# Editing an antibody Fv against a YCII-related protein

The target is a bacterial YCII-related domain-containing protein.

Target sequence: MTRYLISFDDGAMTFPEEELPEVAEASLEVVRKARDAAVWVFGGGLERQQASVVSTDGTVTNGPYPETKAVLGGFAIIDVPSREDALEWAAKIAAACRCAQEVREIMADPTV

Starting Fv, numbered sequentially along each chain: VH: EVTLKESGPALVKPTQTLTLTCTFSGFSLSTFVVGVGWIRQPPGKALEWLANIWFKDIKFYNPSLKNRLTISKDTSKNQVVLTMTNMDPVDTATYYCARTLFGSFAVWGQGTMVTVSS VL: DIQMTQSPSSLSASVGDRVTITCLASEDIIFNLAWYQQKPGKAPKLLIYAAFDLHSGVPSRFSGSGSGTDYTLTISSLQPEDFATYYCQQGFKGSRTFGGGTKVEIK

Co-folded model of the target and the binder:
């Protein structure tokens, strides 16, 4: 079992507001199926807000990082046997959210 | 258990307005994530989507029929109403209502046959 | 408006045959595709939603595949109860469009 981050950038979901109930229905169905399959860890959409950057000395400034090219819009973390399984779940999420999904393996952490 | 049932006239004269009611049980349109749609099928022909209605009164119509269709709901009665104006003999069909699932229609009523003739 | 082209319009097959039905969408529908079975005088029955998810109670001989604009329904071993008309349906961008249907007949 390996954890994967499945994510999309802010602005990737370009559907009109009137389609939101449909997207919500589809997204909740994917989450329910993932929970039923015991692969769901956590996930959600991110609020549109000014990011904050906290420096190593504790100083807080407005974000994102100066060289940021894409801002995270939403994500899911799943725990599955293989990368192929993660890609299949990402396809379901892409259909529900109506936007492409990026898939990244999360480093193993023996302390958790 | 989810059920839906269509009701309305079996016979309509050309130019009249058709009103169909979908009465359902086992779910509520006060639920954020559920919708009801209407689909028709002329005898021996393909299925044709008409309209969907969602929580908070969000509505979608088949663009080719948009000027003739109105969909509404009465959440307290668990009903959805479809109105179609200026009926014509080519509108003769079985009319279905159905509950949505992920862009599809998971549970269908039995359908009601509507004939448009003089 | 998203158009759906379903093929073939009809086919003849024997029990045990592998049957394949295809649908082409006029634009990318991002897996927002459903398949239905309909028998004469009955309401359609959902087989597959989200391109490849089997609806509850649907036999595993039914499967969906595809991506982008091209989607396929496969019946791995046709049974006597599978002789029916099949429809695809796109559910992308708030609209719904059905394919023209495929009548599967006994050979």
């Amino acid at each position: 079992m390996t954890r994967y981050l499945i994510s999309f950038d802010d602005g990737a979901m370009t559907f009109p507001e009137e389609e939101l109930p449909e997207v919500a229905e589809a997204s909740l169905e994917v989450v329910r199926k993932a929970r039923d399959a015991a692969v769901w860890v956590f996930g959600g959409g991110l609020e549109r807000q000014q990011a904050s950057v906290v420096s190593t000395d504790g100083t807080v400034t407005n974000g994102p990082y100066p060289e940021t090219k894409a801002v995270l819009g939403g994500f899911a973390i799943i725990d599955v046997p293989s990368r192929e399984d993660a890609l299949e779940w990402a396809a379901k999420i892409a259909a529900a959210c109506r936007c492409a999904q990026e898939v990244r393996e999360i480093m193993a952490d023996p302390t958790v | 258990e989810v059920t839906l049932k269509e009701s309305g006239p079996a016979l309509v004269k050309p130019t009249q307005t058709l009103t169909l009611t979908c009465t359902f049980s086992g779910f509520s349109l006060s639920t954020f994530v559920v919708g009801v749609g209407w689909i028709r099928q002329p005898p021996g022909k393909a299925l044709e989507w008409l309209a969907n209605i969602w929580f908070k009164d969000i509505k979608f119509y088949n663009p080719s029929l948009k000027n003739r269709l109105t969909i509404s709901k009465d959440t307290s009665k668990n009903q959805v109403v479809l109105t179609m104006t200026n009926m014509d003999p080519v509108d003769t069909a079985t009319y279905y209502c159905a509950r949505t699932l992920f862009g599809s229609f998971a549970v269908w009523g039995q359908g009601t046959m509507v004939t448009v003739s003089s | 408006d998203i158009q759906m082209t379903q093929s073939p319009s009809s086919l003849s097959a024997s029990v045990g045959d592998r049957v394949t039905i295809t649908c082409l969408a006029s634009e990318d529908i991002i897996f927002n595709l459903a398949w239905y079975q309909q028998k004469p005088g009955k309401a359609p029955k959902l087989l597959i939603y989200a391109a490849f998810d089997l609806h509850s109670g649907v036999p595993s001989r039914f499967s969906g595949s595809g991506s982008g604009t091209d989607y396929t329904l496969t019946i791995s071993s046709l049974q006597p109860e599978d002789f029916a008309t099949y429809y695809c349906q796109q559910g992308f961008k708030g609209s719904r469009t059905f394919g023209g249907g495929t009548k599967v007949e006994i050979k």

All structures and changes in binding described here are computed, not measured.

## Variant 1

Per the model, heavy I58V with light I30Q/F52W probably boosts affinity. Heavy Val58 keeps isoleucine's packing against target Glu18 and Pro21, while the larger light Trp52 reaches target Lys92. Light Gln30 gives up packing on target Ala94 and Arg98, and nearby hydrogen bonds to target Ala95 and Arg98 disappear. The tryptophan may outweigh these losses, but its effect is not isolated. This variant becomes the parent.

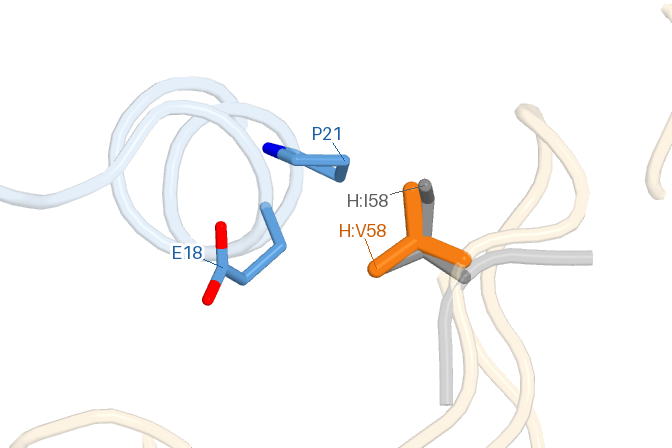
Heavy I58V, with the old side chain gray, the new one orange, and target Glu18 and Pro21 blue. Dashes in these pictures mark polar contacts in a single prediction; a bond that most other predictions lack is treated as absent in the text.

## Variant 2

If the parent takes on heavy L101Y, its predicted engagement is severely impaired. Heavy Leu101 rests against target Glu29, whereas the tyrosine variant cannot be placed reliably, leaving the cause unclear. The parent stays.

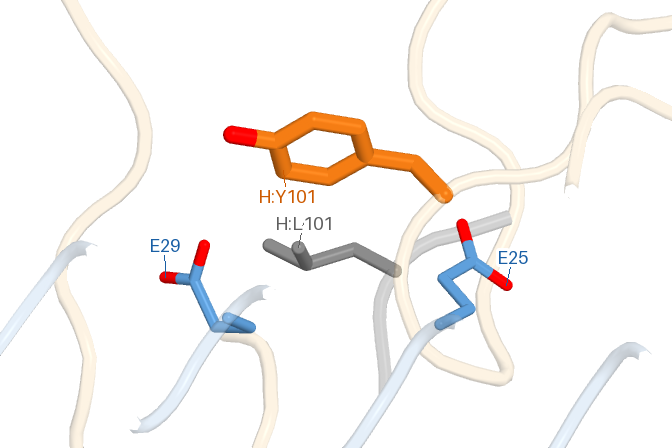
Heavy L101Y beside target Glu25 and Glu29.

## Variant 3

Once heavy W54Y/F102S and light W52F are in the sequence, computed affinity is lower. Heavy Phe102 lies against target Ala26, Glu29, Val30 and Ala96, and its backbone hydrogen-bonds to target Glu25. Serine retains only target Ala26. Heavy Tyr54 also loses target Glu25, and light Phe52 loses target Lys92. Shrinking these side chains plausibly removes too much packing, and the edits are dropped.

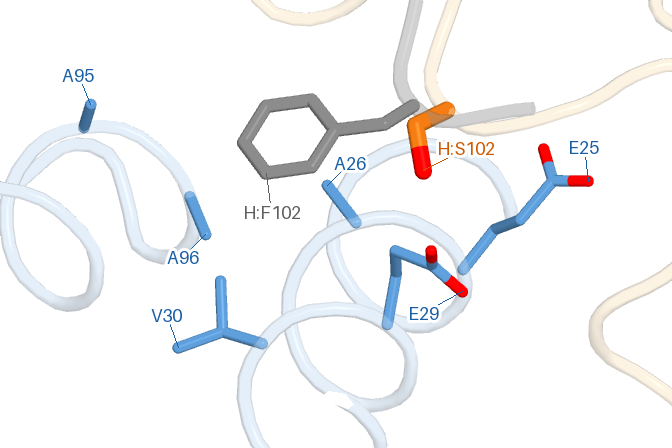
Heavy F102S among target Glu25, Ala26, Glu29, Val30, Ala95 and Ala96.

## Variant 4

The heavy F60T variant is predicted to bind much less strongly. Heavy Phe60 covers target Glu18 and Glu19. No dependable structure emerges with threonine, which may be too short to replace the ring against the glutamates' carbon stems. Phenylalanine stays.

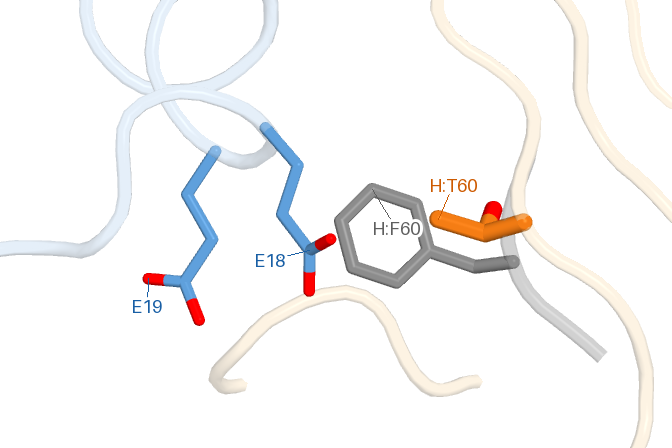
Heavy F60T near target Glu18 and Glu19.

## Variant 5

Per the model, heavy L101R probably lowers affinity sharply. Trading leucine's packing on target Glu29 for a salt bridge looks attractive, but no trustworthy pose supports it. An opposite charge alone seems insufficient here, and the parent is kept.

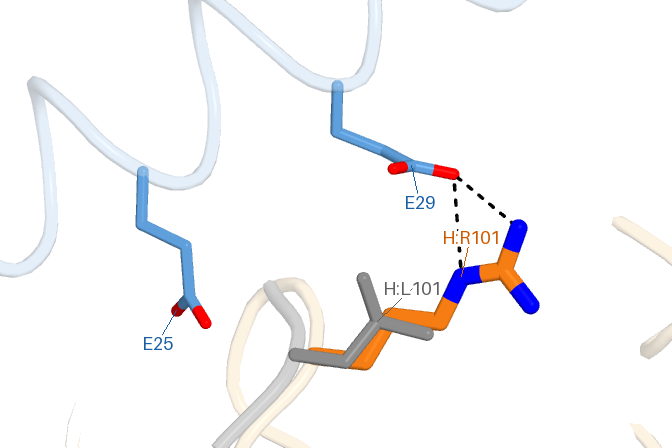
Heavy L101R beside target Glu25 and Glu29.

## Variant 6

If the binder takes on heavy V34K/G103H and light D53T, its modelled engagement is greatly impaired. Heavy Val34 and Gly103 only graze target Glu25, so larger residues may crowd it. Threonine also cannot reproduce the salt bridge from light Asp53 to target Lys92. The new contacts are uncertain, and no edit is retained.

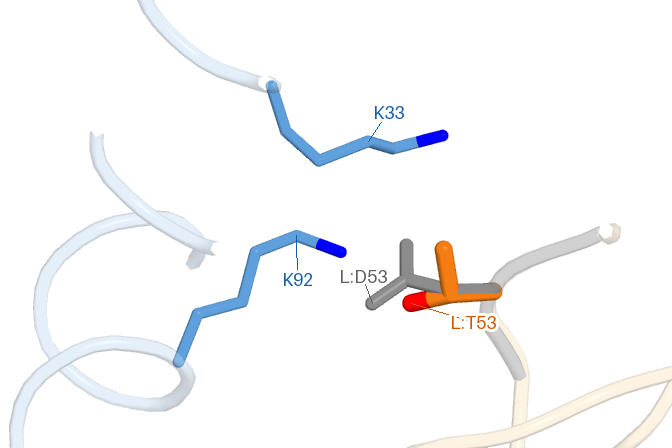
Light D53T, overlaid on the parent's pose, with target Lys33 and Lys92.

## Variant 7

Once light F31M/D53R/F92R is in the sequence, expected affinity is far lower. In the parent, light Phe31 meets target Ala95, light Asp53 faces target Lys33 and Lys92, and light Phe92 brushes target Arg98. Arginines could be repelled by this positive patch, although the variant's placement is unresolved. The parent stands.

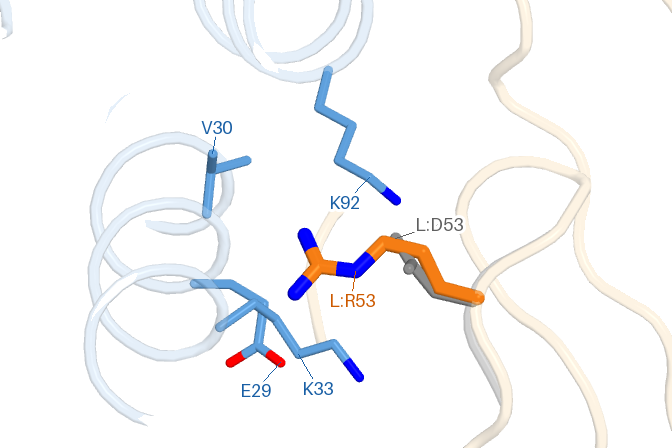
Light D53R, overlaid on the parent's pose, with target Glu29, Val30, Lys33 and Lys92.

## Variant 8

The heavy L101F variant is predicted to bind far less strongly. Phenylalanine is hydrophobic like leucine, yet the model cannot establish whether packing on target Glu29 survives. Hydrophobicity alone apparently does not suffice, and leucine remains.

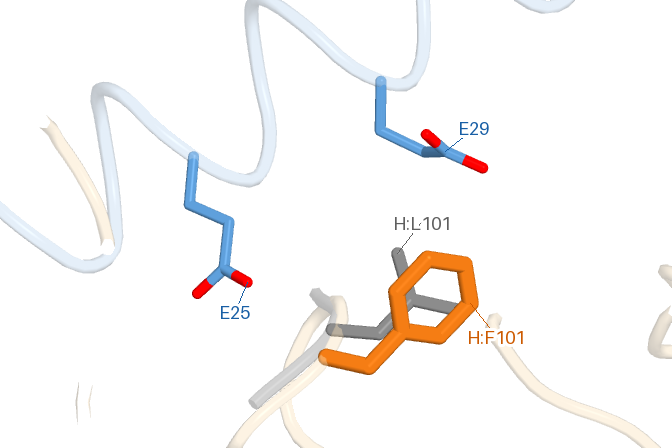
Heavy L101F beside target Glu25 and Glu29.

## Variant 9

Per the model, heavy V34H/F55Y/T100H probably causes a large drop in affinity. Heavy Thr100 hydrogen-bonds to target Glu25 with heavy Val34 close by, while heavy Phe55 leans on target Pro21. The histidines might disrupt that hydrogen bond, but without a reliable structure or separate tests, no single edit can be blamed. All are discarded.

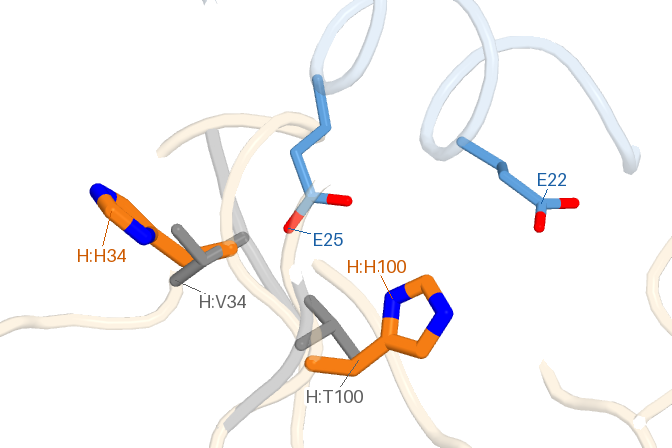
Heavy V34H/T100H, overlaid on the parent's pose, with target Glu22 and Glu25.

## Variant 10

If the binder takes on heavy V34W/F60L and light D53I, its predicted engagement suffers badly. The edits add bulk near target Glu25, remove the ring against target Glu18 and Glu19, and eliminate the charge paired with target Lys92. Any of these could matter, and the resulting arrangement is uncertain. The parent is unchanged.

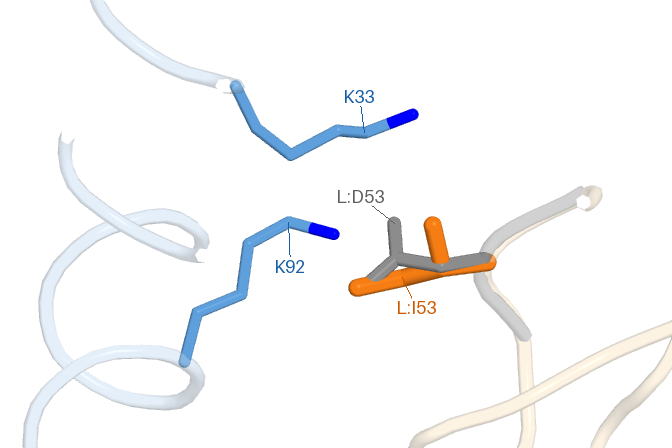
Light D53I, overlaid on the parent's pose, with target Lys33 and Lys92.

## Variant 11

Once light K93D is in the sequence, computed affinity is essentially unchanged. Lysine lies against target Glu19, which aspartate only skims, and light Gly94 loses its backbone hydrogen bond to target Glu22. These contacts appear to contribute little. With no clear gain, lysine stays.

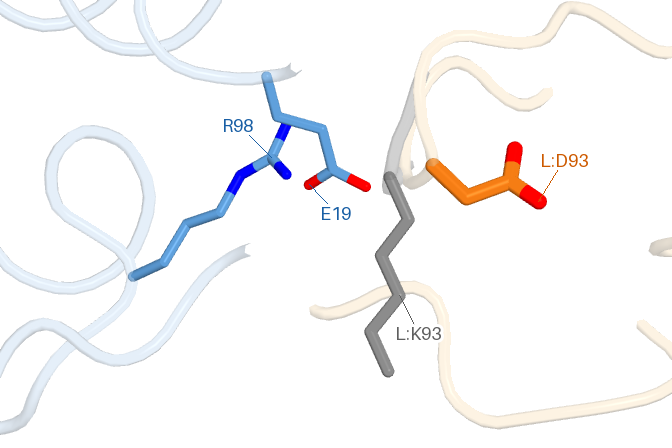
Light K93D near target Glu19 and Arg98.

## Variant 12

The variant with heavy V58Y/F102E and light F92E is expected to bind much less strongly. Its geometry is unresolved, but heavy Glu102 would replace a well-packed ring with a negative charge near target Glu25 and Glu29. Heavy Tyr58 could also crowd target Glu18 and Pro21. Any attraction between light Glu92 and target Arg98 seemingly fails to compensate, so the parent remains.

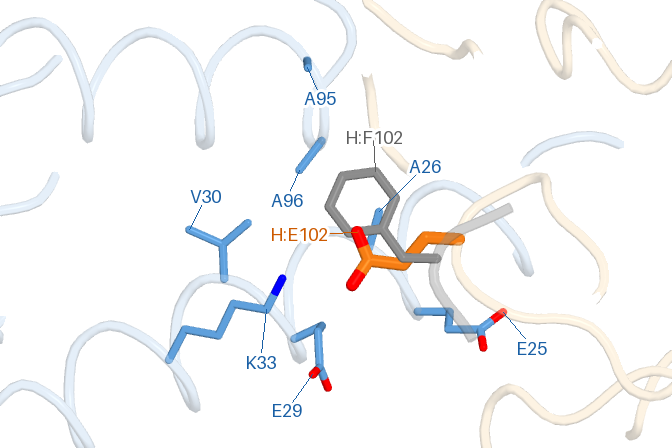
Heavy F102E among target Glu25, Ala26, Glu29, Val30, Ala95 and Ala96.

## Variant 13

Per the model, heavy V34Y/V58N with light K93W probably lowers affinity steeply. Heavy Val58 offers nonpolar packing to target Glu18 and Pro21, which asparagine may supply poorly, while the new rings add bulk near target Glu25 and Glu19. No credible pose distinguishes these explanations, and the edits are dropped.

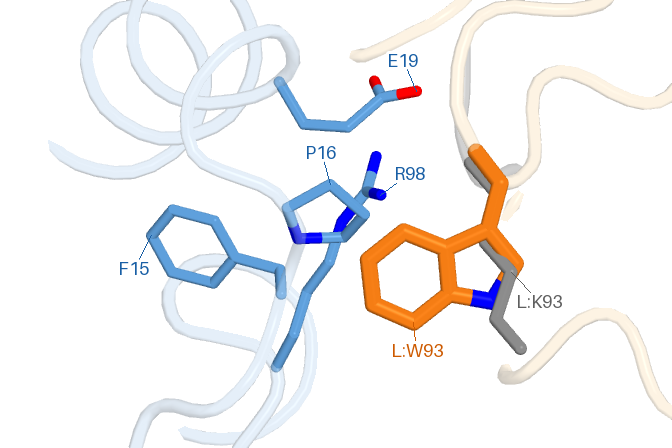
Light K93W near target Phe15, Pro16, Glu19 and Arg98.

## Variant 14

If the binder takes on heavy F32E/L101Y and light Q30I, its predicted engagement is enhanced. Heavy Tyr101 keeps leucine's packing on target Glu29 and adds a hydrogen bond to it, while light Tyr49 switches from that glutamate to target Lys33. The restored light Ile30 meets target Arg98, and light Asn32 regains its bond to the backbone of target Ala95. Heavy position 32 makes no lasting contact before or after.

Since heavy L101Y alone fares poorly, its effect seems to depend on one or both accompanying edits. This variant becomes the parent.

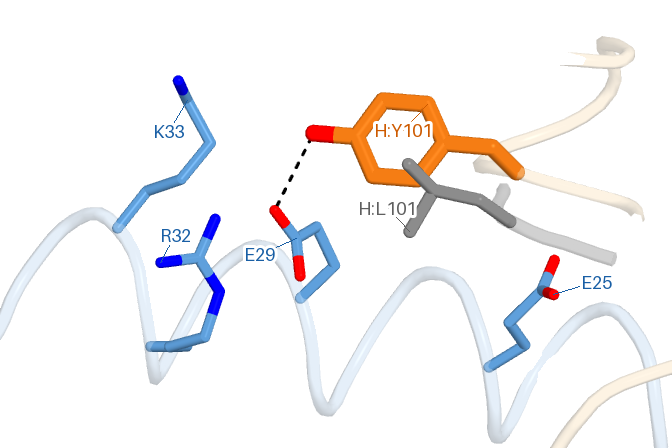
Heavy L101Y with target Glu25, Glu29, Arg32 and Lys33.

## Variant 15

Once light R96K is in the sequence, modelled affinity is higher. Lysine preserves the salt bridge to target Glu22, despite sitting near the like charge of target Arg98. Heavy Phe102 and light Asn32 gain packing on target Ala95 as light Phe31 loses it, and the backbone of light Phe92 bonds to target Arg98. The smaller side chain may let neighboring loops settle more closely. The edit is carried forward.

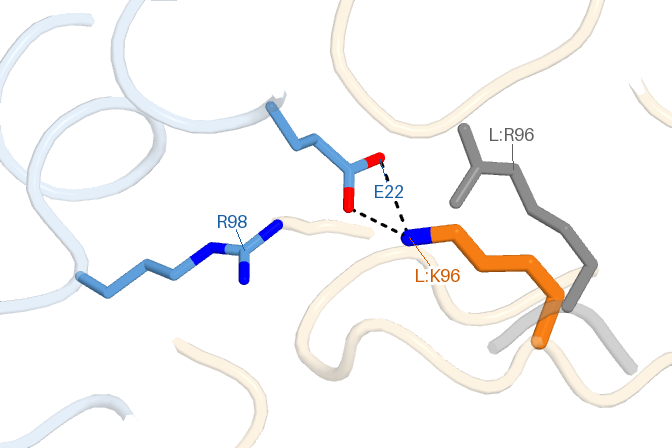
Light R96K with target Glu22 and Arg98.

## Variant 16

The light G94R variant is predicted to bind about as strongly as the parent. Arginine keeps glycine's backbone hydrogen bond to target Glu19 and adds packing there, but forms no salt bridge. The extra contact seems to offer little, so glycine stays.

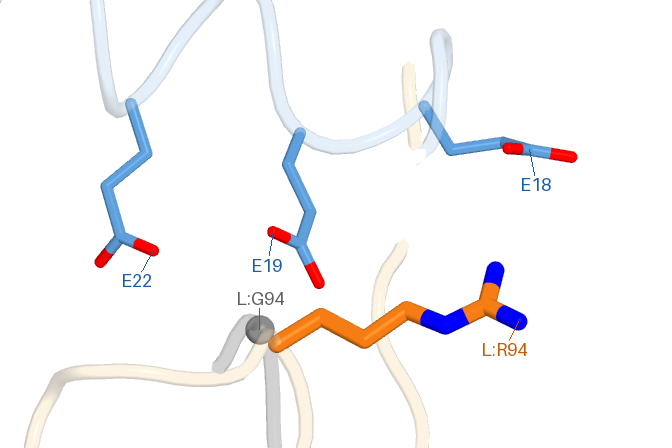
Light G94R near target Glu18, Glu19 and Glu22.

## Variant 17

Per the model, heavy F102W with light G91Q/K93Y probably lowers affinity greatly. Heavy Trp102 retains phenylalanine's contacts, and light Tyr93 remains as peripheral as lysine. Light Gln91 loses glycine's backbone hydrogen bond to target Arg98. That may contribute, but the contacts do not explain so large a drop. The parent is kept.

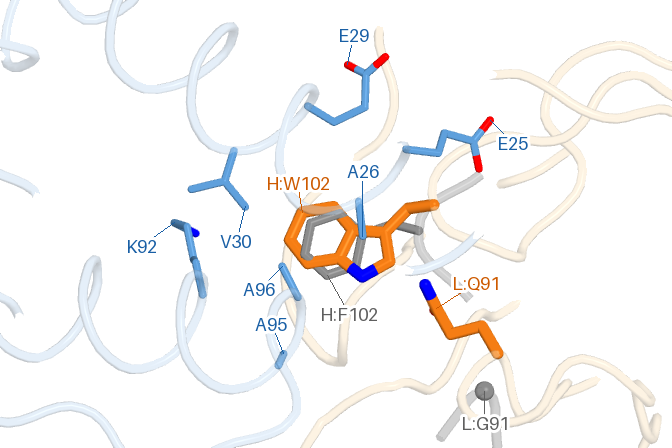
Heavy F102W and light G91Q with target Glu25, Ala26, Glu29, Val30, Lys92, Ala95 and Ala96.

## The resulting design

Variant 15 is the best overall, carrying heavy F32E/I58V/L101Y and light F52W/R96K. It is predicted to bind far better than the starting Fv, with moderate confidence in the modelled interface.

Final sequence: VH: EVTLKESGPALVKPTQTLTLTCTFSGFSLSTEVVGVGWIRQPPGKALEWLANIWFKDVKFYNPSLKNRLTISKDTSKNQVVLTMTNMDPVDTATYYCARTYFGSFAVWGQGTMVTVSS VL: DIQMTQSPSSLSASVGDRVTITCLASEDIIFNLAWYQQKPGKAPKLLIYAAWDLHSGVPSRFSGSGSGTDYTLTISSLQPEDFATYYCQQGFKGSKTFGGGTKVEIK

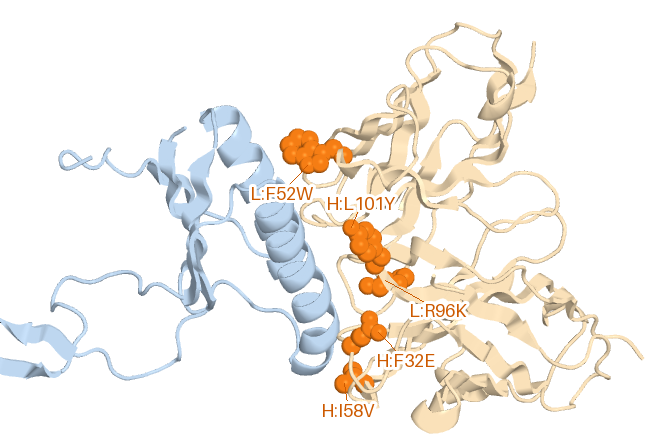
The final complex, with the target pale blue, the binder pale orange and side chains that differ from the start as orange spheres.

## What this target wants

Along the target's acidic stretch from Glu18 to Glu29, the predictions favor aromatic and nonpolar packing from heavy Trp54, Val58, Phe60 and Phe102. Polar partners complete the fit: heavy Thr100 for target Glu25, light Lys96 for target Glu22, and heavy Tyr101 for target Glu29. That tyrosine is favored here only alongside heavy Glu32 and light Ile30.

From target Glu88 to Arg98, they favor packing from light Ile30 and Trp52, a negative light Asp53 opposite target Lys92, and backbone hydrogen bonds from light Gly91 and Phe92 to target Arg98.

They argue against threonine at heavy 60, and against arginine or phenylalanine as lone edits at heavy 101. More tentatively, because the evidence comes from combined edits, they disfavor enlarging heavy Val34 or light Gly91, replacing heavy Phe102, and removing the charge of light Asp53.